# Designing a minibinder for a DUF4377 protein

A phenylalanine on a loop offers its aromatic ring to binders of our target, the DUF4377 domain-containing protein of Nannocystis exedens.

Target sequence: MRPRSKPRATSLLVLCLTVLAPACGPKEAQEVVVASRRSPCVGAFPMLCLRYSEDGGEFETTYNYFEGFTHRWGVETRLRYHVEPVADPGADQSDERWIADEIVSEEHDPVGTRYTLGFSNDSPDSGWFVPSGDRLLMLDTEVDCAPELCADVLQRIADGTPFSATFELTADEDVPLRLLSLADK

Starting minibinder, 66 residues: MSEELKIVEEILKEKGFKIVDANASENNGTVLLQIIAESDGKQYAVMAIFKDGELISLTKPKELKN

Predicted complex (target, then binder):
């Protein structure tokens, strides 16, 4: 006898045709975890690149920033964002803008947490560090340092020699890092 | 165009450079400018740092290579 096919396959097709609003939109928010530390990287400039993780995966370094989001040393941020394309990007410009929509949560590293950063620093006067009163500015970051360490960093910058530096997180948001030591790379 | 970028634009223009792209970040009174400038068909990277409205660092233009 006949397979029961049925009831009106035609009716089902009509229902399918009337229903589909596109489920995915380019506006679907994405979430990432932005690491509590940044990493030195070099594109066209010396940079402190963000590190981020998707879906609980490993942290990866990116040259991109999230517009509307300001990174703070020692603060791990779960961030919701979306992507907008860039029309006619320049030669070294990203073809995407990452736009921060919402800070979902923040977790703070303990004061005294250490970060070791490696600086390729392969040309003199790179701008990685400049004097700022009795402290240093590491790009956008104020760094406290003993006078001998401050001077050592500035000499390495003037000479263009690679090095690594170990910092500790402070309780002062205005001077978030203290330089503890330097090592040859 | 920010005030900091206008200041650097004037300095670079007097040296024969035209700004073709710029990025700015600000943190706690510190403004970091990352500038792509052009002179004679070549592009250069320039960084500037302002603290509390004062220019405290301007790097020498460094030619960008592939």
């Amino acid at each position: 006898m006949r397979p029961r096919s049925k009831p009106r396959a035609t009716s089902l097709l009509v229902l399918c045709l009337t229903v589909l609003a596109p489920a995915c939109g380019p506006k679907e928010a994405q979430e990432v975890v932005v690491a509590s530390r940044r990493s030195p990287c070099v594109g066209a400039f010396p940079m402190l690149c963000l590190r981020y993780s998707e879906d609980g995966g490993e942290f990866e370094t990116t040259y991109n920033y999230f517009e509307g989001f300001t990174h703070r040393w020692g603060v791990e941020t779960r961030l919701r964002y979306h992507v907008e394309p860039v029309a006619d990007p320049g030669a070294d410009q990203s073809d995407e803008r990452w736009i921060a929509d919402e800070i979902v949560s923040e977790e703070h590293d303990p004061v005294g947490t250490r970060y070791t950063l490696g600086f390729s620093n392969d040309s003199p006067d790179s701008g990685w560090f400049v004097p700022s009163g009795d402290r240093l500015l590491m790009l956008d970051t104020e760094v406290d340092c003993a006078p001998e360490l401050c001077a050592d960093v500035l000499q390495r910058i003037a000479d263009g020699t690679p090095f690594s530096a170990t910092f500790e997180l402070t309780a002062d948001e205005d001077v978030p890092l203290r330089l503890l030591s330097l090592a040859d790379k | 165009m920010s005030e900091e970028l206008k200041i650097v634009e004037e300095i670079l223009k007097e040296k024969g450079f035209k700004i073709v792209d710029a990025n700015a970040s600000e943190n706690n009174g510190t403004v970091l400018l990352q500038i792509i400038a052009e002179s004679d068909g070549k592009q250069y990277a320039v960084m500037a740092i302002f603290k509390d409205g004062e220019l405290i660092s301007l790097t020498k233009p460094k030619e960008l290579k592939n």

That ring, target Phe45, initially meets binder residues Gln34, Ile36, Ala45 and Met47. From here on, residues belong to the binder unless marked as the target's. Every structure and binding outcome is computed, and none is measured.

## Trial 1

Q: Ile56, on strand 4, grazes target Val130, Pro131 and Leu137. With Ile56Phe as the only difference, does binding stay the same?

A: No, it is predicted to decrease. The ring rests against all three and target Ser132, so the added contact leaves the loss unexplained.

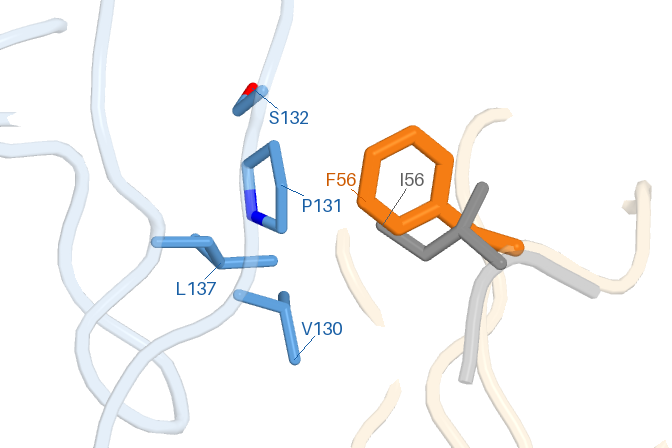
Ile56Phe, with the old side chain gray, the new one orange, and target Val130, Pro131, Ser132 and Leu137 blue. These views use one predicted model apiece and draw its polar contacts as dashes; the text counts only contacts that most of the models share.

## Trial 2

Q: Leu32, on strand 2, brushes target Leu139. What happens if we go with Leu32Glu?

A: Predicted binding gets much weaker, and the binder cannot be placed reliably. A charge beside a leucine is probably costly.

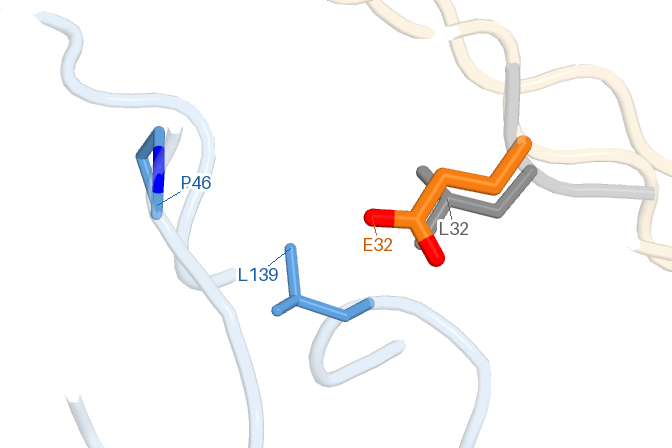
Leu32Glu with target Pro46 and Leu139.

## Trial 3

Q: Ser57, on strand 4, just reaches target Val130. Will Ser57His let the binder engage more strongly?

A: Yes, the prediction is stronger, and this becomes the baseline for further mutations. Histidine lies against target Asp125, Gly127 and Val130 and hydrogen-bonds to the backbone of the first two, apparently spanning a gap that serine cannot. Lys60's backbone also gains a bond to target Asp125.

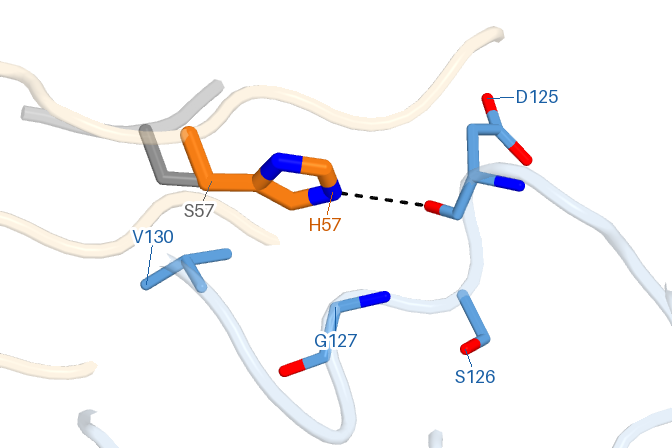
Ser57His with target Asp125, Gly127 and Val130.

## Trial 4

Q: Ile56 now rests on target Val130. If Ile56Val is the only change, does binding hold level?

A: No, it is expected to increase, and Val56 joins the baseline. Valine only skims target Val130 and Leu137. Given phenylalanine's result, less bulk here may help the strand settle.

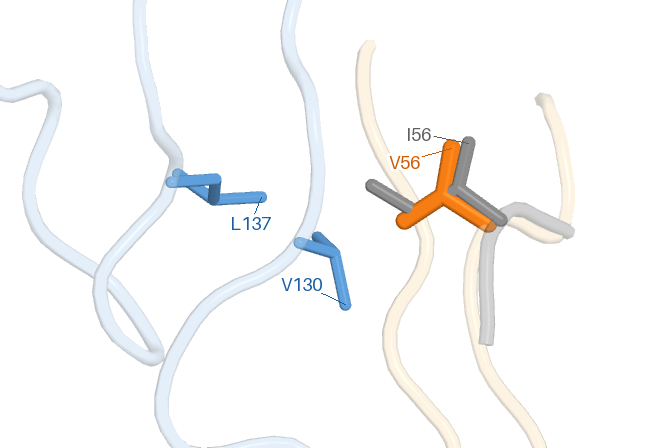
Ile56Val with target Val130 and Leu137.

## Trial 5

Q: Met47, on strand 3, nestles among target Pro46, Gly127 and Leu139. What does Met47Ile do to binding?

A: Computed binding falls sharply. Isoleucine touches target Phe45 and Pro46 but misses target Gly127 and Leu139, and His57 loses its bond to that glycine. The shorter, branched chain seems to lack the reach.

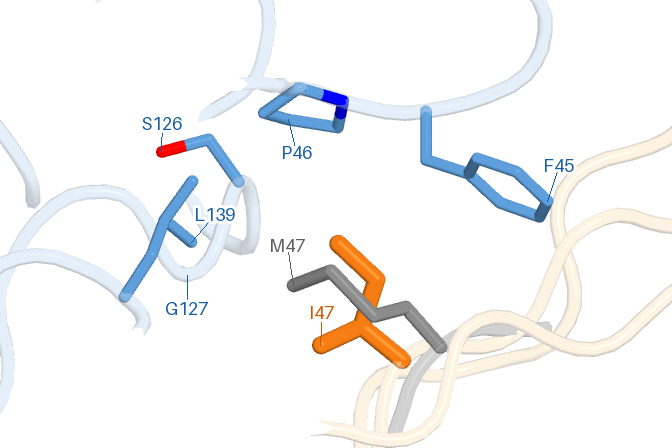
Met47Ile with target Phe45, Pro46, Gly127 and Leu139.

## Trial 6

Q: His57 bonds to target Asp125 and Gly127, and the backbone of loop residue Lys60 to that same aspartate. Will His57Ser/Lys60Asp strengthen engagement?

A: No, modelled engagement weakens. Ser57 merely brushes target Val130, and Asp60 finds no lasting partner. Losing histidine probably matters, given trial 3, though the two effects are not separated.

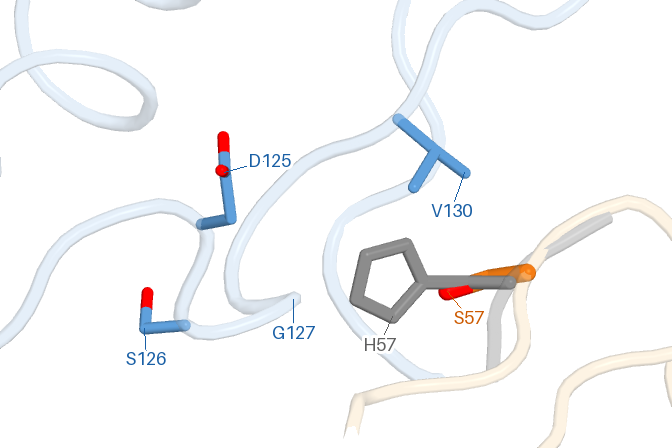
His57Ser with target Asp125, Gly127 and Val130.

## Trial 7

Q: Ile35, on strand 2, grazes target Phe45. Does Ile35Arg alone leave binding unchanged?

A: No, predicted binding decreases. Arginine grazes the same ring, so the contacts offer no explanation. Isoleucine may simply support the strand better.

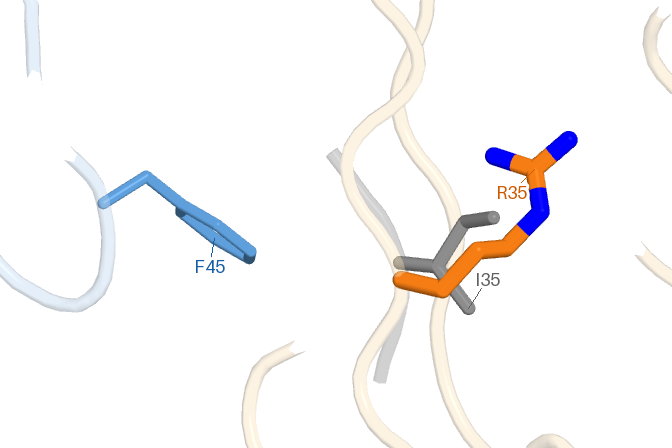
Ile35Arg with target Phe45.

## Trial 8

Q: Val46, on strand 3, hardly meets target Phe45. What follows from Val46Ser?

A: Predicted binding is roughly unchanged, and valine stays. Serine is equally peripheral. Elsewhere, Leu32 gains a contact while Ile36 and His57 lose some packing.

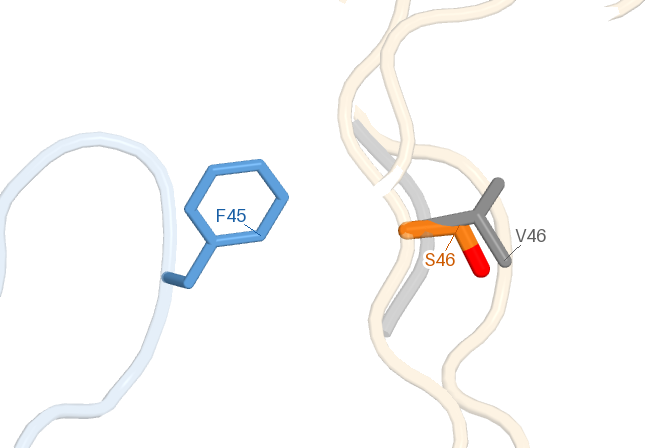
Val46Ser with target Phe45.

## Trial 9

Q: Lys60 bonds through its backbone to target Asp125. Will Lys60Glu tighten the interaction?

A: No, it is computed to be about as strong, and lysine stays. The bond survives the charge reversal, presumably because it needs only the main chain.

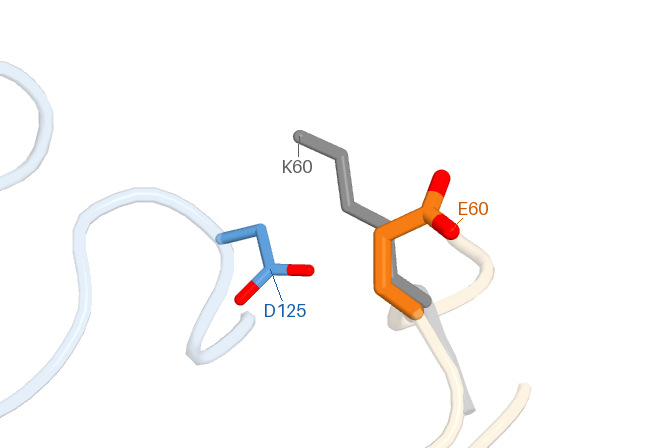
Lys60Glu with target Asp125.

## Trial 10

Q: Asn28, in a loop, touches target Asp174 and bonds to its backbone. With only Asn28His, does binding remain the same?

A: Yes, the prediction is about the same, and the baseline stands. Histidine also hydrogen-bonds to target Asp174, plausibly an even trade.

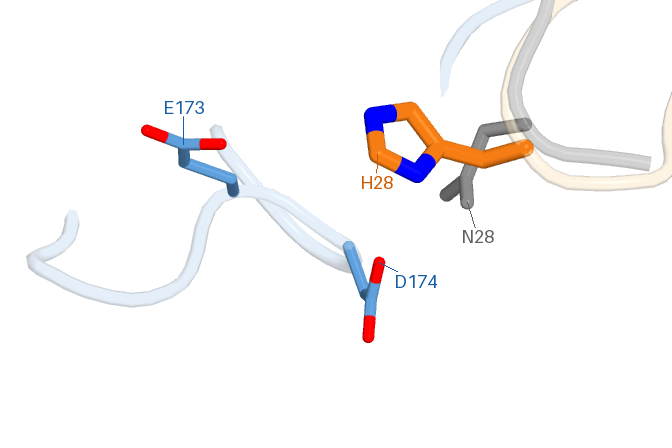
Asn28His with target Glu173 and Asp174.

## Trial 11

Q: Gln34, on strand 2, leans on target Phe45. How does binding respond to Gln34Glu?

A: It is predicted to weaken. The ring contact persists, but the bonds from His57 to target Gly127 and Lys60 to target Asp125 disappear. A carboxylate may sit poorly against the ring and shift the binder.

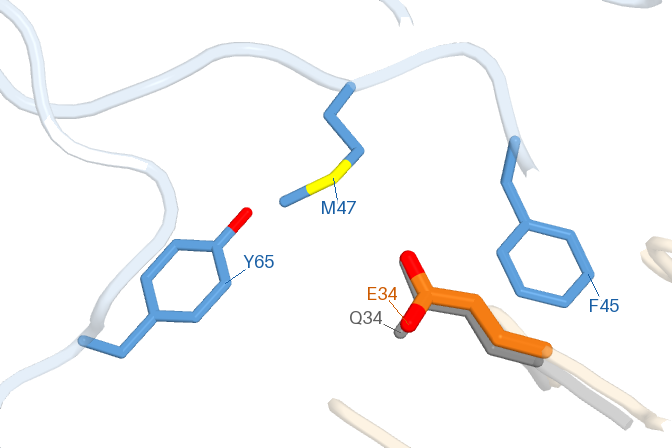
Gln34Glu with target Phe45, Met47 and Tyr65.

## Trial 12

Q: Gln34 meets target Phe45, and Lys60 bonds to target Asp125. Will Gln34Tyr/Lys60Tyr give a firmer hold?

A: No, the modelled hold is similar, and neither mutation is kept. Both contacts persist, Tyr34 also reaches the target's Met47, and Tyr60 lies against target Asp125. The extra surface apparently adds little overall.

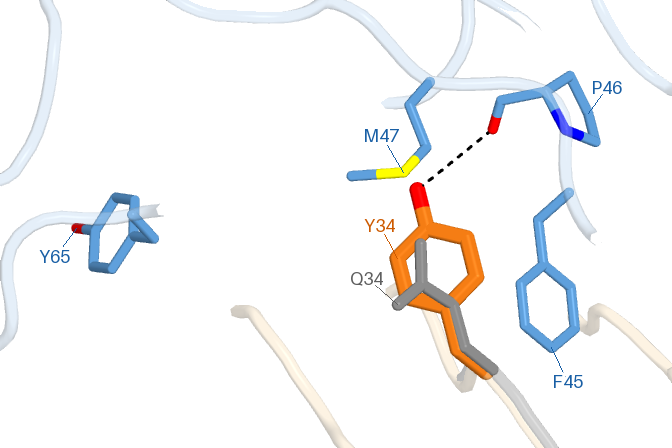
Gln34Tyr with target Phe45, Pro46, Met47 and Tyr65.

## Trial 13

Q: Asn28 engages target Asp174, while Leu32 now lacks a consistent partner. Does binding stay level under Asn28Tyr/Leu32Ile?

A: No, it is predicted to increase, and both enter the baseline. Tyr28 bonds to the backbone of target Trp73 and rests against that residue and target Pro176. Ile32 meets target Leu139 and Asp140, and Asn27 gains a bond to the backbone of target His71. Better nonpolar packing from either mutation could be responsible.

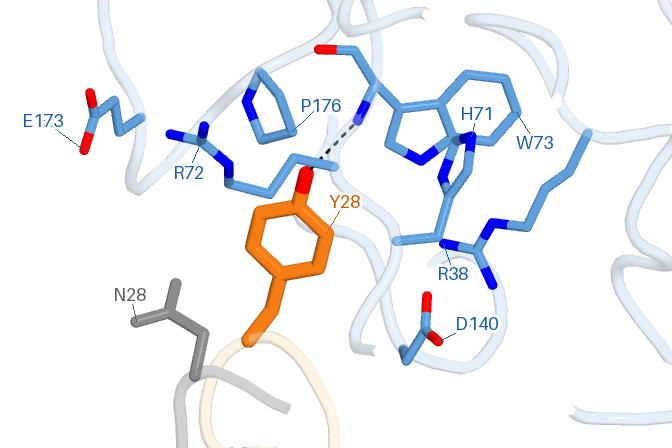
Asn28Tyr with target His71, Trp73 and Pro176.

## Trial 14

Q: On strand 1, Asp21 has no regular partner, while Asn27 touches target Thr70 and Asp140 and bonds to target His71. What happens with Asp21Glu/Asn27His?

A: Computed binding gets weaker. Glu21 skims target Gln93. His27 keeps the packing but drops the bond, and Tyr28 loses target Trp73 and Pro176. Asparagine may help position its neighbor, although the paired mutation leaves this uncertain.

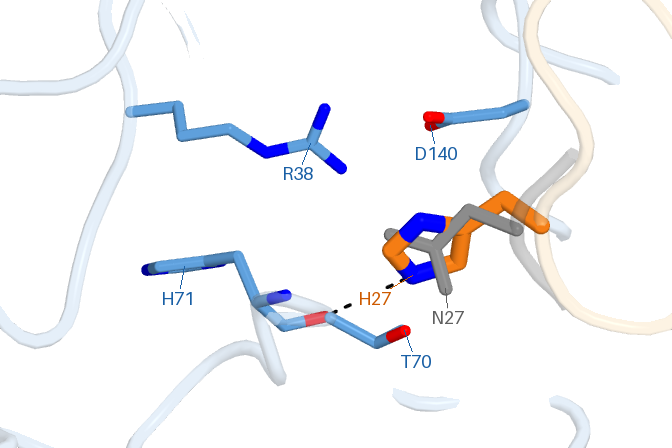
Asn27His with target Thr70, His71 and Asp140.

## Trial 15

Q: Met47 still bridges target Pro46, Gly127 and Leu139. Will Met47Glu engage them more strongly?

A: No, predicted engagement is far weaker. Glutamate retains only target Pro46, and His57 and Lys60 lose their hydrogen bonds to the target. Burying a charge in this nonpolar patch is the likely cost.

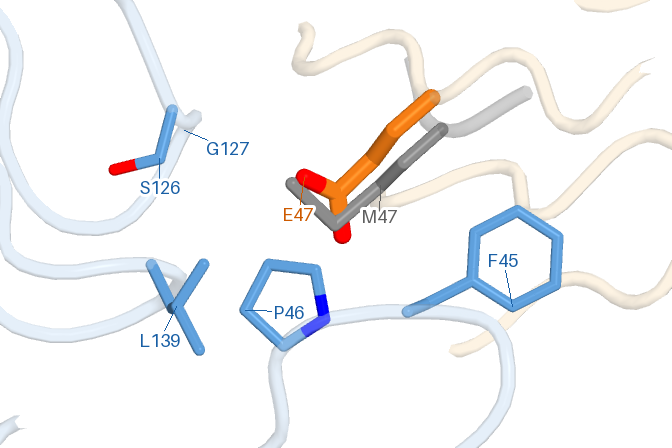
Met47Glu with target Pro46, Gly127 and Leu139.

## Trial 16

Q: With Met47 touching those same residues, does Met47Ile leave binding unchanged on the present baseline?

A: No, it is again expected to decrease, though less steeply than in trial 5. Isoleucine reaches only target Phe45 and Pro46, and His57 loses its bonds, although Lys62 gains one to target Ser123. Reach again seems to matter.

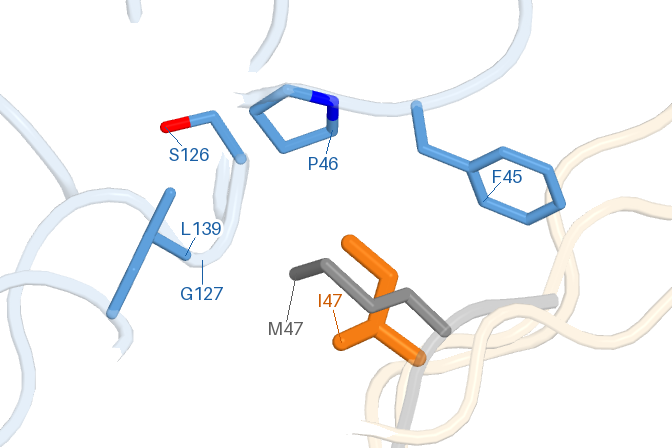
Met47Ile with target Phe45, Pro46, Gly127 and Leu139.

## Trial 17

Q: Asn27 contacts target Thr70, His71 and Asp140, and Ala45, on strand 3, sits against target Ala44 and Phe45. What comes of Asn27His/Ala45Leu?

A: Modelled binding gets much weaker. Leu45 keeps alanine's partners, while the bond to target His71 and Tyr28's contacts vanish as in trial 14. That repetition implicates His27, and crowding by leucine may add to the loss, but neither is tested alone.

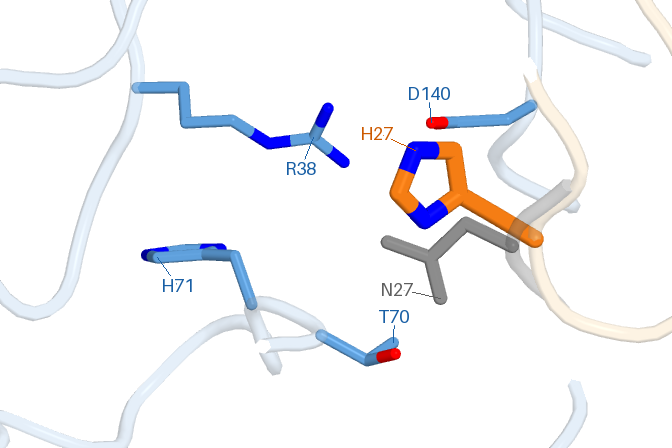
Asn27His with target Arg38, Thr70, His71 and Asp140.

## What the target wants

The best design comes from trial 13 and carries Asn28Tyr/Leu32Ile/Ile56Val/Ser57His. It is predicted to bind far better than the start, with a confidently modelled interface.

Final sequence: MSEELKIVEEILKEKGFKIVDANASENYGTVILQIIAESDGKQYAVMAIFKDGELVHLTKPKELKN

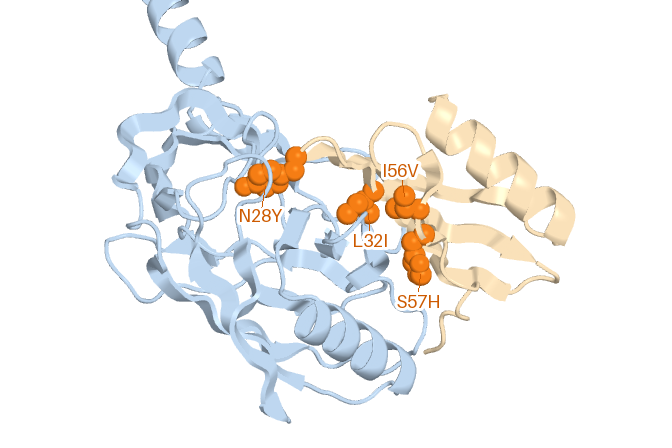
The final complex, with the target pale blue, the binder pale orange and the mutated side chains as orange spheres.

The predictions favor a long, flexible, nonpolar methionine at binder position 47, spanning target Pro46, Gly127 and Leu139, with Ile32 and Ile49 also meeting that leucine. Uncharged Gln34, Ile36 and Ala45 surround target Phe45.

Beyond this center, they favor side chains that hydrogen-bond to the target's backbone: His57 to target Asp125 and Gly127, Asn27 to target His71, and Tyr28, introduced together with Ile32, to target Trp73. Lys51 supplies a salt bridge to target Glu142, and position 56 does best with compact valine.

They disfavor glutamate at 32, 34 or 47, isoleucine at 47, arginine at 35, phenylalanine at 56 and, less certainly, histidine at 27.